# Shaping a minibinder for a pyridoxamine 5'-phosphate oxidase family protein

The binder covers a surface of β-strands and adjoining loops on a pyridoxamine 5'-phosphate oxidase family protein from a Gammaproteobacteria bacterium. It is 63 residues long and meets this target with helices 1 and 3.

Target sequence: MDTTIAGAIAERGTLAYLISVGDDGPHTGNVQVELRGPRLYCALGTSASRNVGVQPAVSLLWPPEDPRGYALIVNGTVETGTVPDQAGDAGLVPIRLTKAVWHRPGLPTDPSSPCTSDCVRVEIGASA

Starting binder: SSSDDEDDELQRKLHQKMIAWYLENGGKIEGVTVEKVKKMSSEQAEDYAIQVALELVAKFAQN

Predicted structure:
């Protein structure tokens, strides 16, 4: 279980679930992501695009491979107005990553953890 | 830094909205009411929101 964001995504692959929330509640859909520095890039569908227009925070989820395994949870904020310019990348948006964790039910592996479950922080690298 | 505080607030609101929606749409989380959601810290909200997120993903995948 890698504790860097690049290593974690390499372990789980580039297909994730994007969760966004708008006036009609949460929307969940599959996205292909590409890590470029402290950002993930992906295309947003219609519902996700509308939701991030209401508020830009999202979560990305790789579900556990086994019922008792770790999920990978990555939080971020969509940076509207910074869409790649043209050509084949139209519609890709950057998601500035803010926090990433491996998560499963149960007591924390690190007893100093503030989590009520088993969370392991994943390093994102330079952000902001 | 101010960006960390702003990001925490945005994520807390996202997580709270997910939990509230879940409870309003027939979901149940032991010991959690809509009023309690409004008072959650970022860490509490994230923990419960992860539970909701896993259920949303399972429903989408149609196990």
């Amino acid at each position: 279980m890698d504790t860097t964001i690049a290593g974690a995504i390499a372990e789980r692959g580039t297909l994730a679930y994007l969760i966004s929330v708008g006036d009609d509640g949460p929307h969940t859909g599959n996205v292909q992501v590409e890590l470029r520095g402290p950002r993930l890039y992906c295309a947003l569908g219609t519902s996700a695009s509308r939701n991030v227009g209401v508020q830009p925070a999202v979560s990305l989820l790789w579900p556990p491979e086994d019922p008792r395994g770790y999920a990978l949870i990555v939080n971020g904020t969509v940076e509207t107005g910074t869409v790649p310019d043209q050509a084949g990348d139209a519609g890709l948006v950057p998601i500035r990553l803010t926090k990433a964790v491996w998560h499963r039910p149960g007591l924390p592996t690190d007893p100093s953890s503030p989590c009520t479950s088993d969370c392991v922080r994943v390093e994102i690298g330079a952000s902001a | 830094s101010s960006s960390d505080d702003e990001d925490d607030e945005l994520q807390r609101k996202l997580h709270q909205k997910m939990i509230a929606w879940y409870l309003e749409n027939g979901g149940k989380i032991e010991g959690v009411t809509v009023e309690k959601v409004k008072k959650m810290s970022s860490e509490q909200a994230e923990d419960y929101a992860i539970q909701v997120a896993l259920e949303l993903v399972a429903k989408f995948a149609q196990n």

Every structure here, and every gain, loss or tie, is a computational estimate rather than a measurement. Each mutant is built on the running best, initially the starting binder, and its mutations are kept only if it improves on that design.

## Around the target's Pro56 and Tyr17

Would the L10F mutant be preferred over the running best? No, it is predicted to bind worse. Leucine and phenylalanine both rest against target Pro56, so the contacts do not explain the loss. The ring may suit this spot less well.

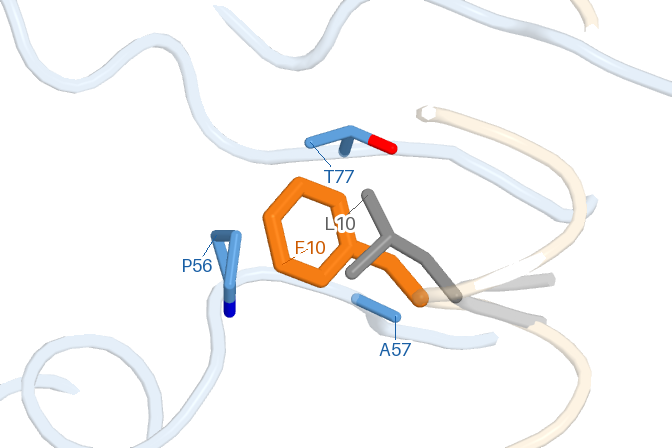
L10F beside target Pro56 and Ala57, with the old side chain gray, the new one orange and target residues blue. Each close-up shows one of several predicted models, with close polar atoms joined by dashes; the text goes by what most predictions agree on, which may be fewer bonds.

How is binding affected by S3Y/H15E/V57N? Very negatively, in the prediction. Binder position 3 stays free of steady contact, and 15 remains marginal. The new asparagine sits against target Tyr17 and Leu61 as valine did, putting a polar amide in nonpolar surroundings. That is a plausible cost, though it is not tested alone.

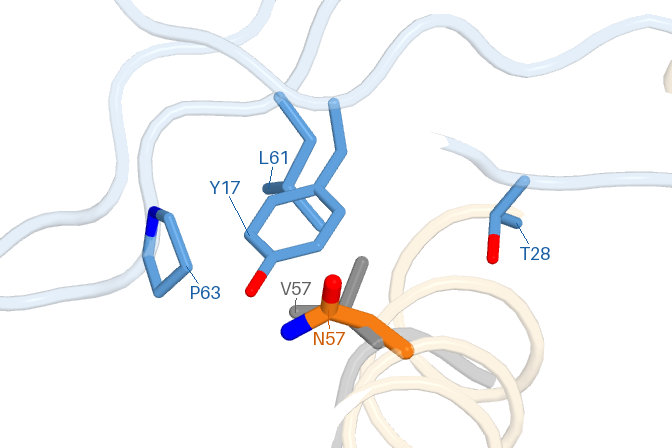
V57N with target Tyr17 and Leu61.

Does L10D/E46M/L54F weaken or strengthen the binder's grip? It weakens the predicted grip greatly, and no reliable bound arrangement emerges. The mutations put a charge where leucine met target Pro56, remove the acid paired with target Lys99, and enlarge the side chain at target Leu61. Any could contribute.

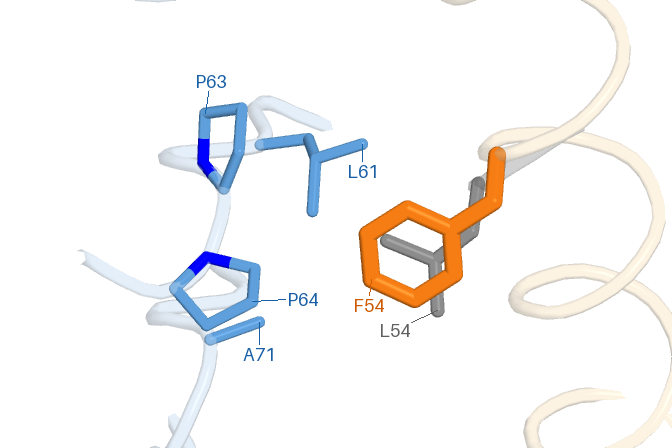
L54F with target Leu61 and Ala71.

## Around the target's Val21

Were the binder to carry D7E/L14K/A61V, how would it fare? Likely on par with the running best. Binder Lys14 keeps leucine's packing on target Val21, Ala57 and Val58, presumably through its long carbon stem, and hydrogen-bonds to target Ser59. Binder Glu7 trades the salt bridge with target Arg96 for a hydrogen bond to target Thr77, while position 61 still only grazes the surface.

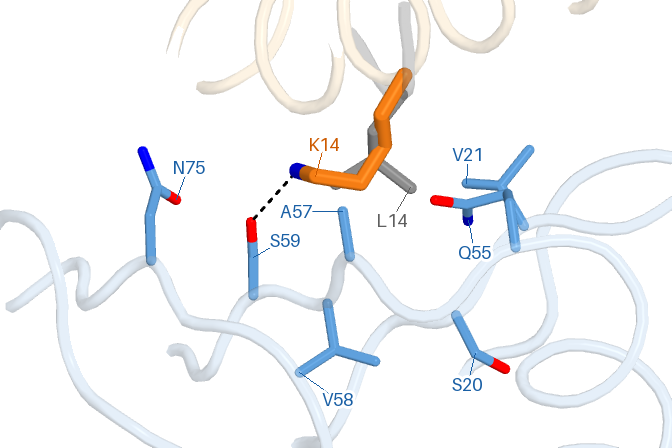
L14K with target Val21, Ala57, Val58 and Ser59.

Will H15L/K17L/W21V let the binder engage more strongly? No, far less strongly by prediction, with no dependable placement on the target. Binder Lys17 lay against target Val21, and binder Trp21 covered target Gly25 and Pro26. Valine probably cannot replace that broad ring, but the mutations cannot be judged separately.

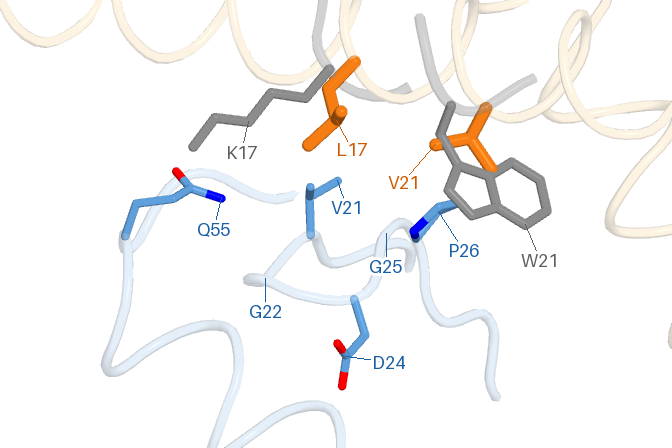
W21V and K17L near target Val21, Gly25 and Pro26.

Would L14V/E46Q/I50V be a step backward? No, predicted binding stands still. Binder Val14 keeps target Val21 and exchanges Ala57 and Val58 for Gln55. Binder Gln46 loses the salt bridge to target Lys99 but still hydrogen-bonds to Asn75, and binder Val50 retains target Ile73 and His103. The salt bridge appears dispensable in this combination.

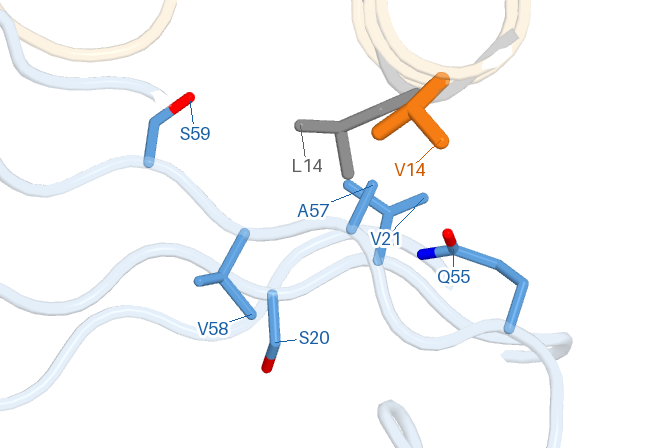
L14V with target Val21, Gln55, Ala57 and Val58.

## Around the target's Leu61

Would D7E/L10Q/V57M be preferred over the running best? No, it is expected to bind far worse. Binder Glu7 keeps the salt bridge to target Arg96, but binder Gln10 only brushes target Pro56. Binder Met57 additionally reaches target Ile19, while binder Leu56 and Phe60 lose target Pro26 and Tyr17, respectively. The longer methionine may displace its neighbours.

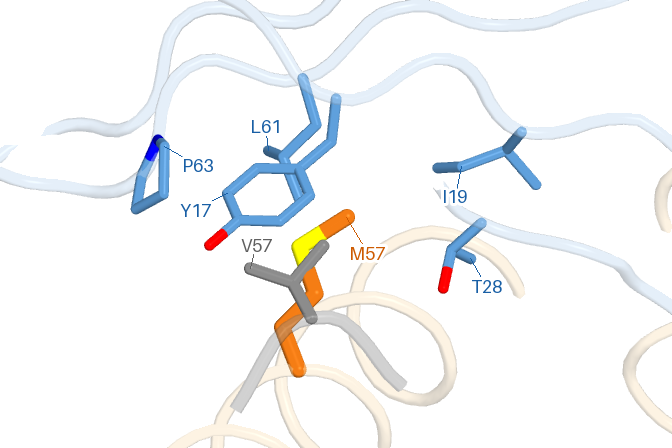
V57M with target Tyr17, Ile19 and Leu61.

What does L54H do to binding? It improves predicted binding, and this mutant becomes the running best. Histidine packs against target Leu61 just as leucine did, so the contacts leave the gain unexplained. A ring that can also hydrogen-bond may suit this site.

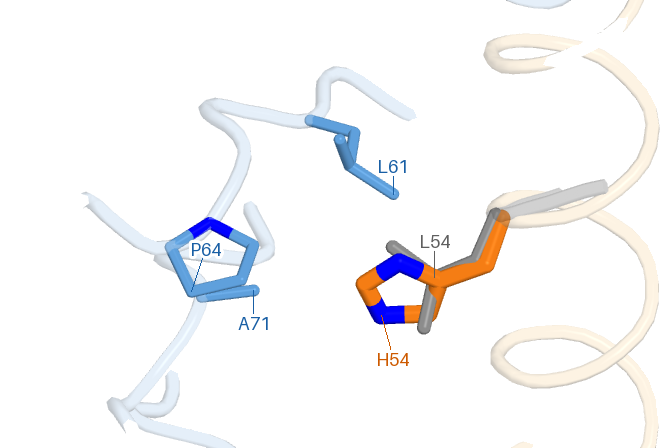
L54H with target Leu61, Pro64 and Ala71.

Does W21H/D47A/V57A loosen or tighten the grip? It loosens the modelled grip sharply, leaving no trustworthy complex. The mutations shrink the side chains covering target Pro26, Tyr17 and Leu61, and remove the aspartate that hydrogen-bonded to target His103, Thr116 and Ser117. Losing so much together may be the problem.

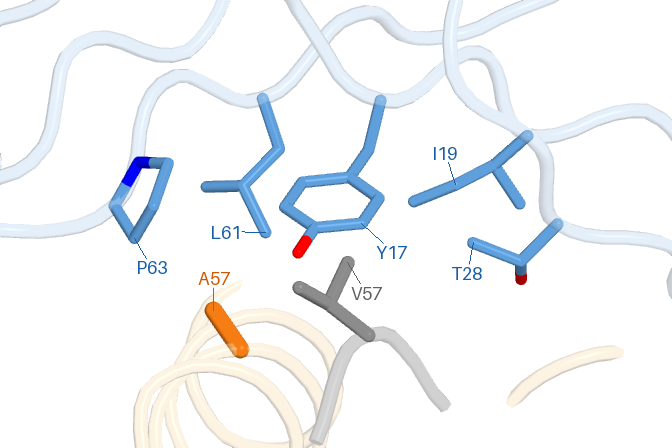
V57A with target Tyr17 and Leu61.

How would a binder carrying H15Q/H54Y/F60L fare? Likely level with the running best. Binder Tyr54 keeps target Leu61, adds packing on Ala71, His103 and Pro105, and hydrogen-bonds to His103. Binder Leu60 holds target Tyr17 and Thr28 but loses Gly29, while position 15 stays peripheral. Gains and losses may cancel.

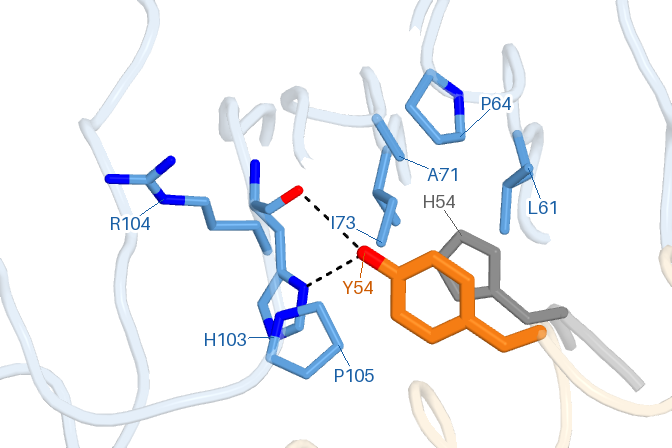
H54Y with target Leu61, Ala71, His103 and Pro105.

## The strands around the target's Asn75

Will S2L/Q11M/L14M make the binder engage more strongly? Yes, the prediction is stronger, and all three mutations carry forward. Binder Met11 gives up glutamine's hydrogen bonds to the target backbone at Val58 and Gly76, packing instead on Ala57, Asn75 and Gly76. Binder Met14 keeps leucine's partners and adds target Ile19 and Gln55, while binder Leu2 merely skims target Arg96. Flexible nonpolar chains seem to fit these strands, though the credit cannot be divided.

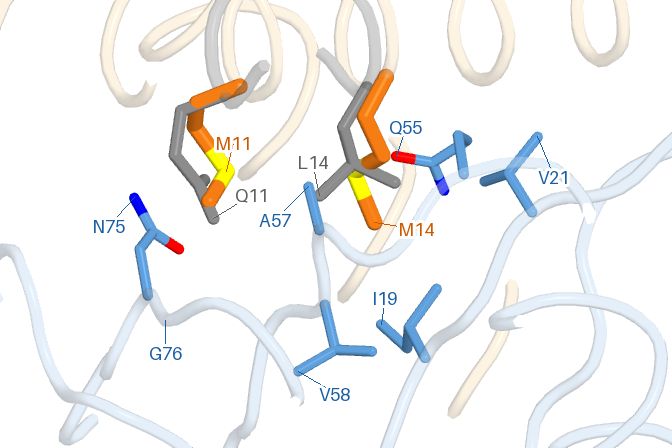
L14M and Q11M with target Ile19, Val21, Ala57 and Asn75.

Would M11F/E46L/F60L set the binder back? Yes, predicted binding worsens greatly. Binder Phe11 extends to target Thr77, but binder Met14 loses target Ile19. Binder Leu46 forfeits both the hydrogen bond to target Asn75 and the salt bridge to Lys99. Since F60L appeared earlier in a neutral mutant, suspicion leans toward positions 11 and 46.

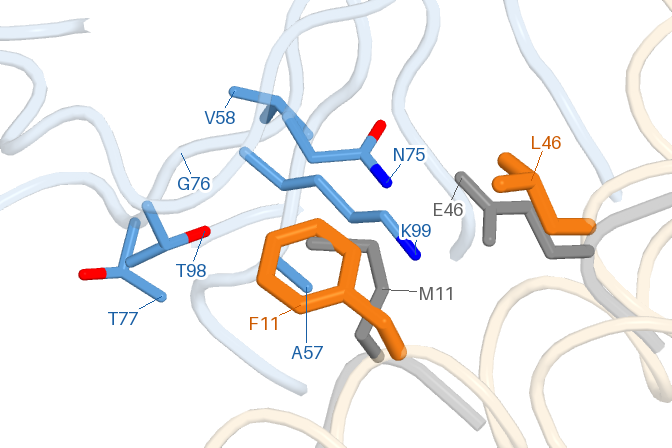
M11F and E46L with target Asn75, Thr77 and Lys99.

Would D7E/I50F/A53L be favored over the running best? Yes, it is predicted to bind better, and all three mutations are kept. Binder Phe50 adds target Asn75 and Val101 to isoleucine's partners, Ile73 and His103. Binder Leu53 packs on target Ile19, Ser59 and Ile73, where alanine hardly reached the surface. Fuller coverage plausibly outweighs the salt bridge to target Arg96, lost with D7E. Elsewhere, binder Lys17 gains polar contacts with target Gly22 and Asp23, and binder His54 leaves target Leu61 and hydrogen-bonds to His103.

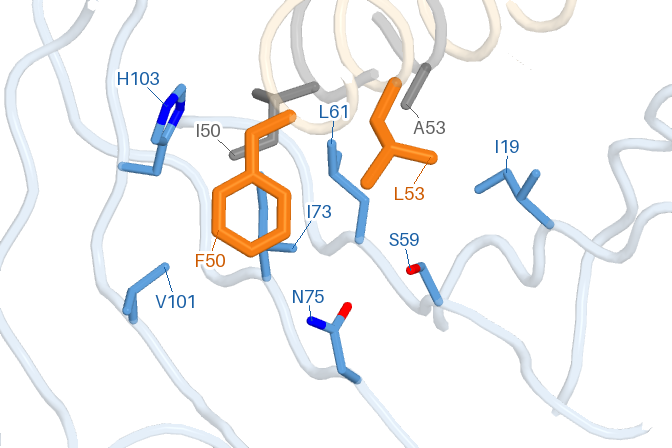
I50F and A53L with target Ile19, Ile73, Val101 and His103.

## From the target's Pro56 to its Thr116

How does binding respond to L10Y/M14D/L56F? Very poorly in the model, which finds no credible bound position. Larger rings replace the leucines on target Pro56 and Pro26, and a short acid replaces the methionine on target Ile19 and Val21. Unlike lysine, aspartate has little carbon chain to pack there, which may contribute.

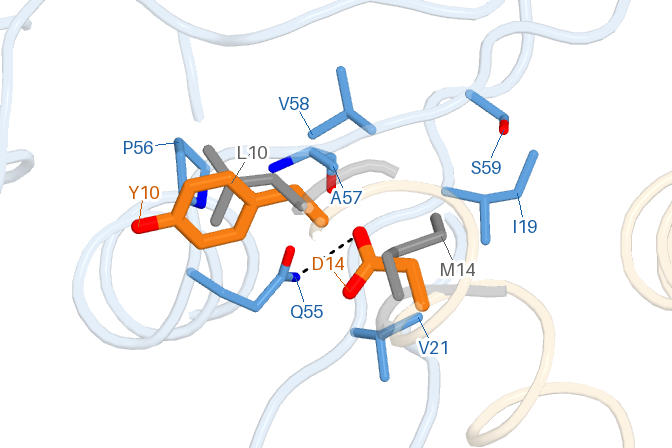
M14D and L10Y near target Ile19, Val21 and Pro56.

Does M14L/F50A/Q62N weaken or strengthen the hold? It weakens the computed hold greatly. Binder Leu14 loses target Ile19 and Gln55, and binder Ala50 retains only target His103. Binder Asn62 makes just glancing contact. Both smaller nonpolar side chains uncover target surface, a likely source of the loss.

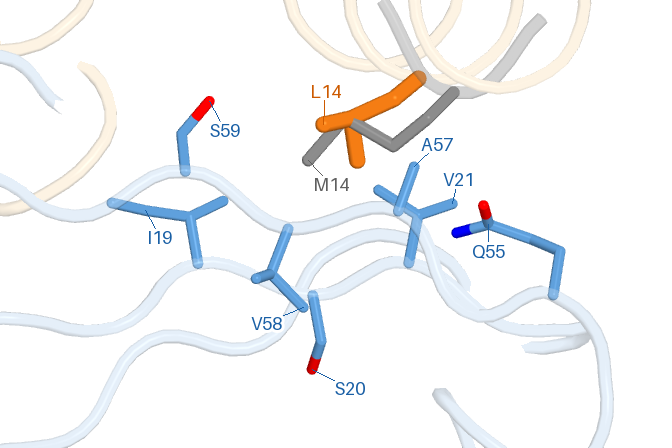
M14L with target Ile19, Val21 and Gln55.

Were the binder to carry D47T, how would it compare? Likely the same as the running best, which stays. By now the aspartate only grazes target Cys115 and Thr116, and threonine makes no steady contact, so there seems little to lose.

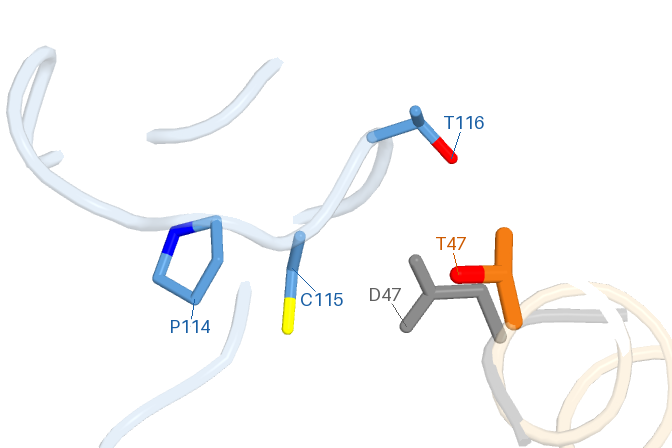
D47T beside target Cys115 and Thr116.

## What this target wants

The best design carries S2L/D7E/Q11M/L14M/I50F/A53L/L54H and is predicted to bind far better than the starting binder, with a confidently modelled interface.

Final binder: SLSDDEEDELMRKMHQKMIAWYLENGGKIEGVTVEKVKKMSSEQAEDYAFQVLHELVAKFAQN

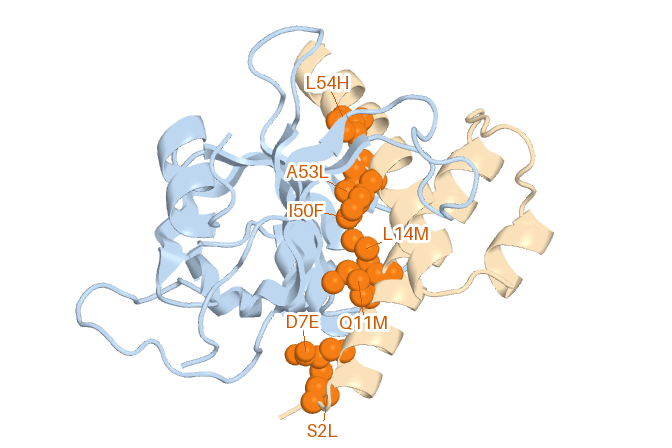
The final complex, with the target pale blue, the binder pale orange and side chains that differ from the start as orange spheres.

The predictions favor broad nonpolar coverage of the target's strands. On binder helix 1, that means methionines at 11 and 14 around target Ala57, flanked by Leu10 on target Pro56 and Trp21 on target Pro26. On helix 3, it means Phe50 and Leu53 over target Ile73, and compact Val57 against target Tyr17 and Leu61. Binder Leu56 and Phe60 extend this cover, though leucine can be tolerated at 60.

Polar partners complete the favored interface: binder His54 with target His103, binder Lys17 with target Asp23, and a hydrogen-bonding side chain at binder position 46 for target Asn75. Binder position 47 and the salt bridge from position 7 appear less important.

The predictions disfavor replacing binder Leu10 or Val57, shrinking Trp21, cutting Phe50 to alanine, and placing aspartate at 14 or a nonpolar residue at 46. Apart from L10F, these warnings come from combined mutations, so each is tentative.